The target is Elongin-B: MDVFLMIRRHKTTIFTDAKESSTVFELKRIVEGILKRPPDEQRLYKDDQLLDDGKTLGECGFTSQTARPQAPATVGLAFRAEDTFEALCIEPFSSPPELPDVMKPQDSGSSANEQAVQ

The starting nanobody, numbered sequentially along its chain, was: QVQLVESGGGLVQAGDSLRLSCAASGRTSSIFAYAWFRQAPGKEREFVAAIFVIFGSTYYADSVRGRFTISKDNAKNTVNLRMNSLKSEDTAIYYCAAGRYFYDGLIRSEDFYDYWGQGTQVTVSS

Predicted structure:
């Protein structure tokens, strides 16, 4: 069964799918390919619970019913800084789309004001 | 398995508009991003535009910003590129691409995309 995930750290969000039978370690490999940090520098979380590398996503509570394409489940991500890991910190989504292909500031016109949420 | 088929290319004059379409089929529920790239003769393939499936956020190369618009029709499962104010420099083969991941830091990299169409030729004459 497929699960749909948001892997989130600070302002970074990675969207991906995975199998319920995939391991947490395999998810760290996806992160490594994108963010260039090896698995031993990563911690993954469901809510505030640290996930063990050897467990499957299904064993961690990610299911195809709760991790859906239109409502992906969140996986928290923290990186190791030297000898210690940073605390888990996920920024909320900062705003709705502004006019996405124009080089306008967030407050550039009346058309942008109705969609600003921060 | 995702298949992408581009259409809508052709010969137009500078200043004209053209609309490219990319029909996506197969297991599209696992696609988070669609993009258009282009390759002019003798040049590297370059990023044109991308759209994030969930939030509809769009991204553009500086050379096309304000002239091109990428959009997705969820009902038809097509990704469109409306190209206005075409210039001779826009002459290229345009490729539709789709990716299993979305990350805005790499949305412009062709290596980030897993599936590619065959391309459609756009020729802009002076």
């Amino acid at each position: 069964m497929d699960v749909f995930l948001m892997i989130r750290r600070h302002k970074t969000t990675i969207f991906t799918d995975a199998k319920e039978s995939s391991t947490v370690f395999e998810l760290k490999r996806i992160v490594e390919g994108i963010l260039k940090r090896p698995p031993d520098e990563q911690r993954l979380y469901k809510d505030d619970q640290l996930l063990d590398d050897g467990k499957t996503l299904g064993e961690c509570g990610f299911t195809s019913q709760t991790a859906r394409p239109q409502a992906p489940a969140t996986v928290g991500l923290a990186f190791r800084a030297e000898d210690t890991f940073e605390a888990l910190c996920i920024e909320p989504f900062s705003s709705p789309p502004e006019l996405p292909d124009v080089m306008k500031p967030q407050d550039s016109g009346s058309s942008a004001n109705e969609q600003a949420v921060q | 398995q995702v298949q992408l088929v581009e259409s809508g290319g052709g010969l137009v004059q500078a200043g004209d508009s053209l609309r490219l379409s990319c029909a996506a089929s197969g297991r599209t529920s696992s696609i988070f991003a669609y993009a258009w790239f282009r390759q002019a003769p003798g040049k590297e393939r370059e990023f044109v535009a991308a759209i994030f499936v969930i939030f509809g956020s769009t991204y553009y190369a500086d050379s096309v910003r304000g002239r091109f618009t990428i959009s997705k029709d969820n009902a038809k499962n097509t990704v469109n590129l409306r190209m206005n104010s075409l210039k001779s420099e826009d002459t290229a083969i345009y490729y539709c691409a789709a990716g299993r991941y979305f990350y805005d830091g790499l949305i412009r990299s062709e290596d980030f995309y897993d599936y590619w169409g065959q391309g459609t030729q756009v020729t802009v004459s002076s």

All structures and effects described here come from a model's predictions of the interface, not from measurements.

The first variant was T58P/Y103W. Binder Thr58 in CDR2 had no consistent contact, while Tyr103 in CDR3 lay against target Thr12, Ile14, Ile34 and Leu35. The pair was predicted to be very harmful, and the model could not place the binder reliably. Tryptophan may have crowded the site, or proline may have distorted the backbone.

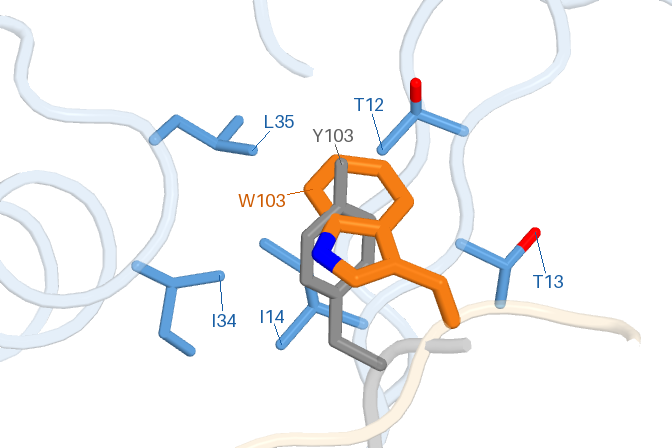
Y103W near target Thr12, Ile14, Ile34 and Leu35, with the old side chain gray, the new one orange and target residues blue. Here and below, any dashes link polar atoms that lie close in one sampled model; the text follows the consensus of the predictions, so the two can differ.

F32L changed a CDR1 ring that rested on the target's strand residues Phe4, Phe15 and Thr16. This substitution was expected to hurt badly, leaving no dependable pose. Leucine is also hydrophobic, so the site probably needed the size or flat face of a ring.

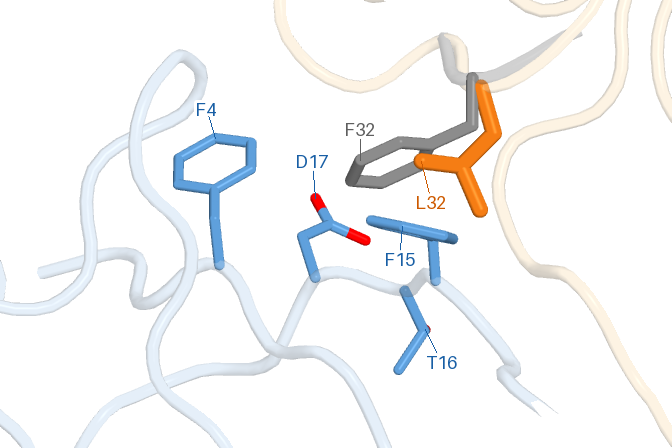
F32L near target Phe4, Phe15, Thr16 and Asp17.

F32I/F102M altered the same ring along with CDR3 Phe102, which lay against target Phe15 and shared a backbone hydrogen bond with it. The prediction was strongly harmful, again with an uncertain pose. Losing Phe32 could have been enough, although methionine's share was unknown.

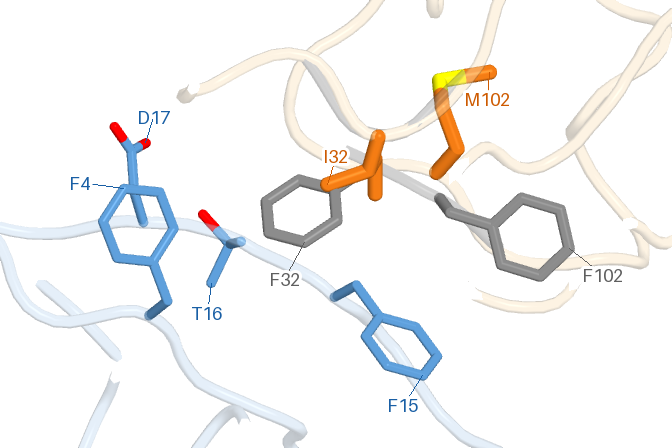
F32I/F102M near target Phe4, Phe15, Thr16 and Asp17.

In CDR3, L106M replaced a leucine that leaned on Ile34 of the target's helix. It was predicted to be very harmful, and no trustworthy complex emerged. Branched leucine may have fitted better than flexible methionine, but this one contact hardly explained so large an effect.

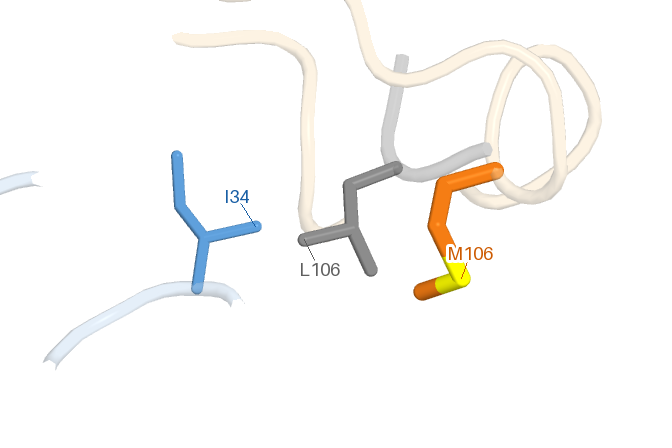
L106M beside target Ile34.

R27Y/R100E removed two binder arginines. Arg27 in CDR1 formed a salt bridge with target Asp2, close to the like-charged Lys19, and Arg100 in CDR3 formed one with Asp17. The variant was expected to hurt greatly, and its placement was unresolved. Neither replacement could keep a salt bridge to aspartate, and glutamate would probably repel Asp17.

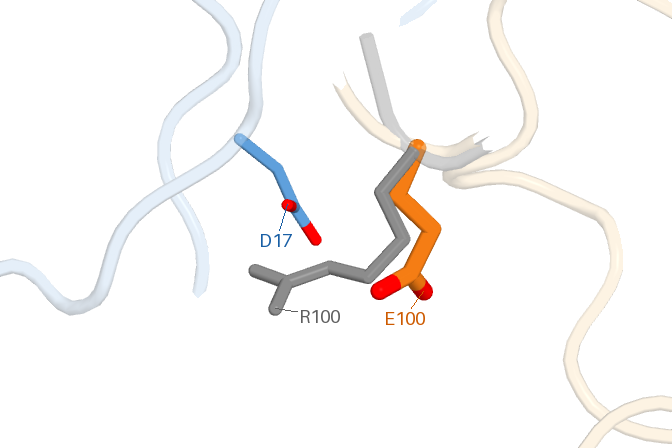
R100E beside target Asp17.

D104E lengthened an acidic CDR3 side chain that had no lasting contact with the target. It was predicted to be helpful, and the variant became the parent. The pose shifted and Glu104 grazed target Val117, too faint a contact to explain the gain.

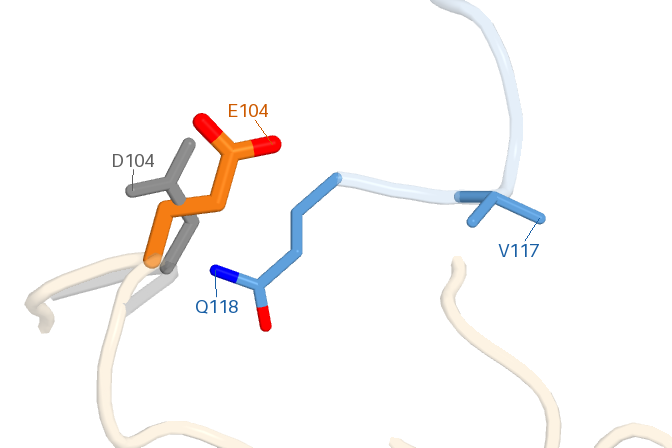
D104E near target Val117 and Gln118.

Next came F55L/Y101W. In the parent, CDR2 Phe55 touched target Phe15 and Pro97, and CDR3 Tyr101 sat against Thr16, Ile30 and Ile34. Together the substitutions were predicted to be severely harmful, with no credible pose. Tryptophan may have been too bulky between strand and helix, though its effect could not be separated from leucine's.

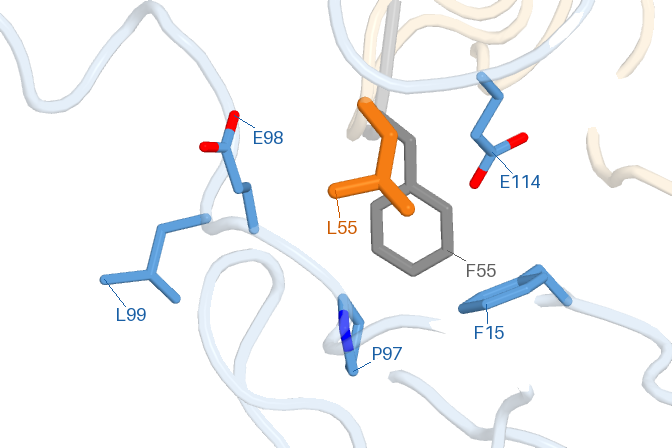
F55L near target Phe15, Pro97, Glu98, Leu99 and Glu114.

I54F/F102G added a ring to CDR2 and took one from CDR3. Binder Ile54 had touched target Phe15 and Pro100, while Phe102 met Phe15 through both side chain and backbone. This pair was expected to help and was carried forward. In a shifted pose, Phe54 lay against target Phe15, Gln70 and Pro72, and Gly102 kept the backbone hydrogen bond, which needs no side chain. Binder Phe52 lost contact with Phe15, and Phe112 with Ile34. The new ring may have made up for the old, but neither substitution was tried alone.

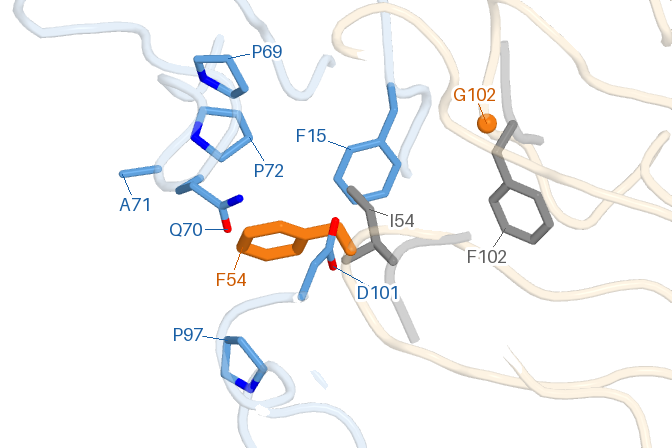
I54F/F102G near target Phe15, Gln70 and Pro72.

S57N/Y101H changed a CDR2 serine with no regular contact and the tyrosine lying on target Thr16, Ile30 and Ile34. The result was predicted to be harmless but no improvement, so the parent stayed. The pose moved, Asn57 brushed target Gln115, and His101 hydrogen-bonded to Thr16 while keeping Ile34. That bond may have offset the lost packing on Ile30.

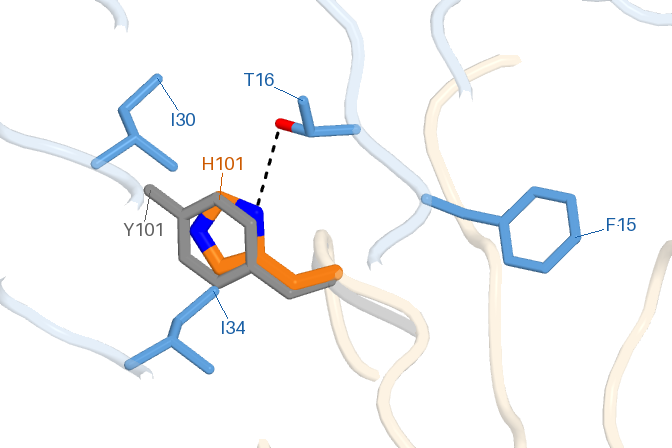
Y101H near target Phe15, Thr16, Ile30 and Ile34.

V53T/L106F involved CDR2 Val53, which made no persistent contact, and Leu106, now only lightly touching target Ile34. It was expected to hurt severely, and the binder had no well-defined position. A ring may have suited position 106 as poorly as methionine had, or polar threonine may have unsettled CDR2.

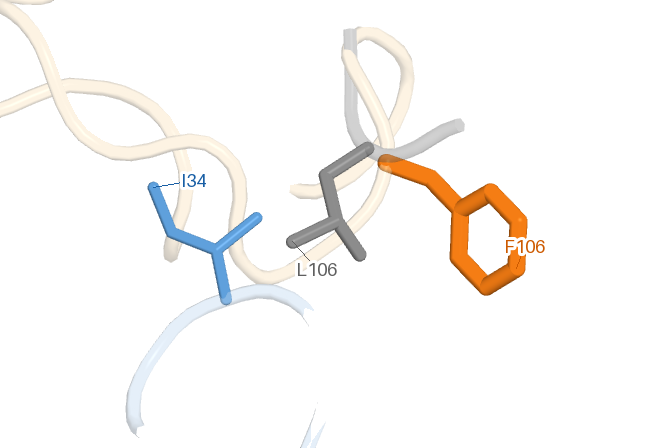
L106F beside target Ile34.

S57N was then tried alone, on the serine that still lacked a stable contact. Predicted to be harmless, it gave no advantage and was not kept. Asn57 also stayed clear of the target, though a shift brought binder Phe32 against target Asp17. This suggested that Y101H had been roughly neutral too.

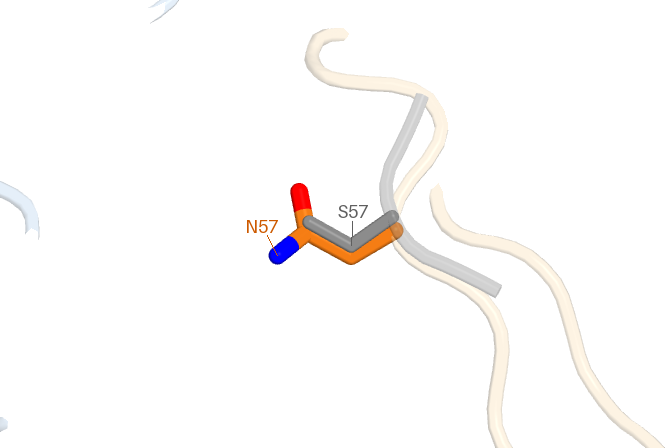
S57N, with no target residue near enough to be drawn.

F52M/F55G replaced two CDR2 rings. Phe52 no longer engaged the target consistently, whereas Phe55 lay on target Phe15, Phe93 and Pro97. The variant was predicted to be helpful and became the new parent. As the pose adjusted, Met52 settled on target Phe15, Gly55 skimmed Asn113, and binder Phe32 gained contact with Asp17. Shedding bulk may have let the loop sit better around Phe15, with the credit belonging to the pair.

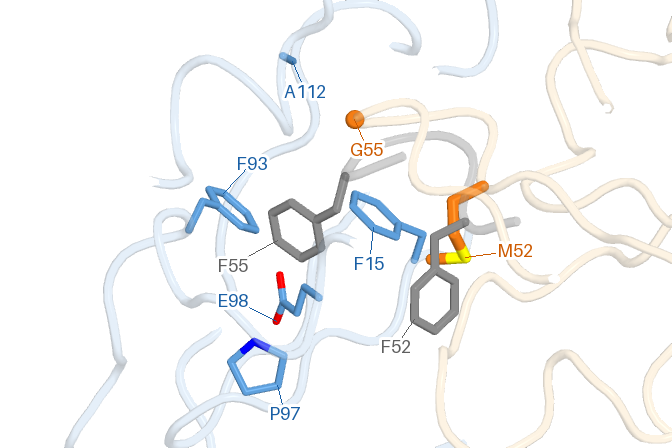
F52M/F55G near target Phe15, Phe93 and Pro97.

In S57R/G102S, the outgoing serine just reached target Asn113, and the glycine held the backbone hydrogen bond to Phe15. These substitutions were expected to hurt considerably. Ser102 kept the bond and packed against Phe15, and Arg57 grazed target Ala116, but the pose shifted and binder Met52 came away from Phe15. That loss may have mattered, though either substitution could have caused it.

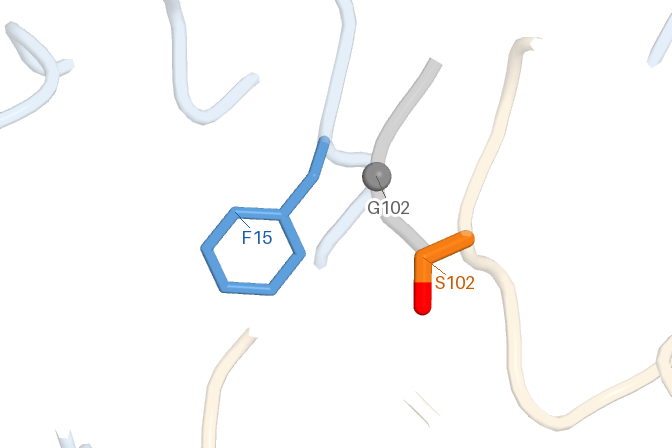
G102S beside target Phe15.

S29N/L106M changed CDR1 Ser29, which rested on target Phe4, and Leu106, once more seated on Ile34. A large harmful effect was predicted, without a reliable pose. Because L106M alone had done the same to the starting design, little could be learned about asparagine.

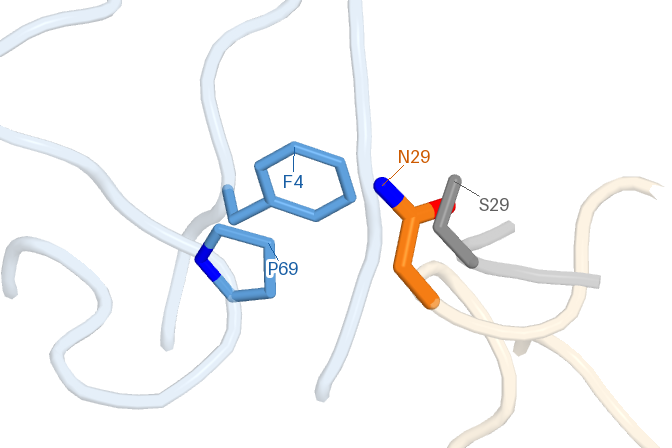
S29N near target Phe4 and Pro69.

F54H/G56Q altered CDR2 at Phe54, which lay on target Phe15 and Pro72, and at Gly56, which had no steady partner. It was predicted to be very harmful. The binder took a different pose, with His54 only glancing target Gln70 and Gln56 making no consistent contact. Smaller, more polar histidine probably suited the hydrophobic patch poorly, although losing glycine's flexibility could also have contributed.

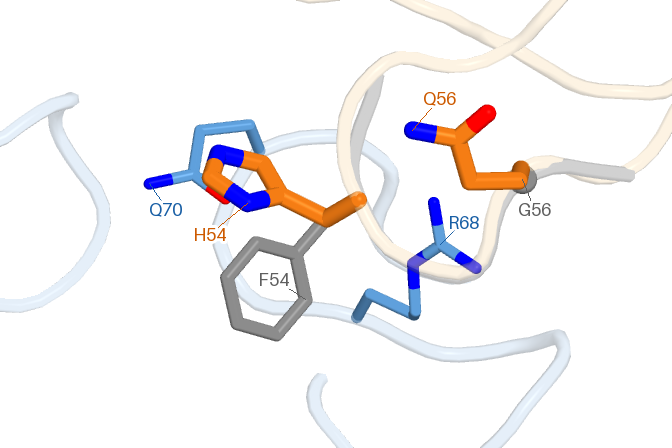
F54H/G56Q near target Arg68 and Gln70.

F32Q/M52I replaced the binder ring covering target Phe4, Phe15, Thr16 and Asp17, and the methionine on Phe15. It was expected to hurt greatly, and the model found no convincing arrangement. Polar glutamine was probably a poor stand-in for the ring, in line with the other replacements of Phe32, though isoleucine may have added to the harm.

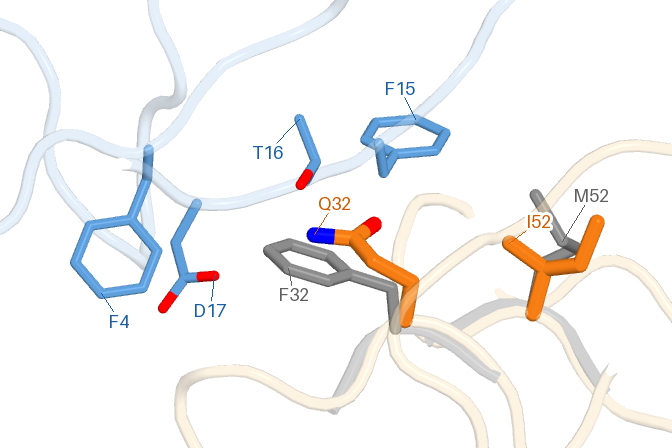
F32Q/M52I near target Phe4, Phe15, Thr16 and Asp17.

The best design carried F52M/I54F/F55G/F102G/D104E. It had a confidently modelled interface and was predicted to be far better than the start. Its sequence was: QVQLVESGGGLVQAGDSLRLSCAASGRTSSIFAYAWFRQAPGKEREFVAAIMVFGGSTYYADSVRGRFTISKDNAKNTVNLRMNSLKSEDTAIYYCAAGRYGYEGLIRSEDFYDYWGQGTQVTVSS

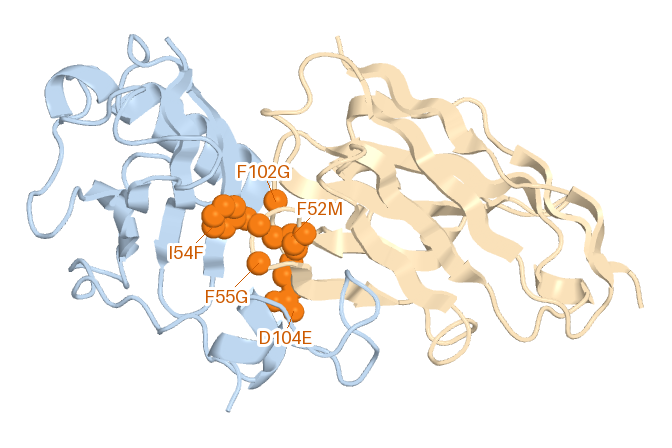
The final complex, with the target pale blue, the binder pale orange and side chains that differ from the start as orange spheres.

Overall, the predictions favored a binder that surrounded target Phe15 with hydrophobic side chains, here Phe32, Met52 and Phe54, and hydrogen-bonded to its backbone from position 102, where glycine sufficed. Beside this center, binder Tyr103, Tyr101 and Leu106 covered target Ile34 and nearby strand and helix residues, with histidine apparently tolerated at 101. The target's Asp2 and Asp17 were matched by positive charge from binder Arg27 and Arg100, with a further hydrogen bond from Ser30 to Asp17.

The predictions argued most directly against giving up the ring at binder position 32 or putting methionine at 106. On the weaker evidence of paired substitutions, they also disfavored removing the arginines, tryptophan at 101 or 103, phenylalanine at 106, histidine at 54 and serine at 102. Aromatic bulk was not favored everywhere, since the best design had shed phenylalanines at 52, 55 and 102 while gaining one at 54.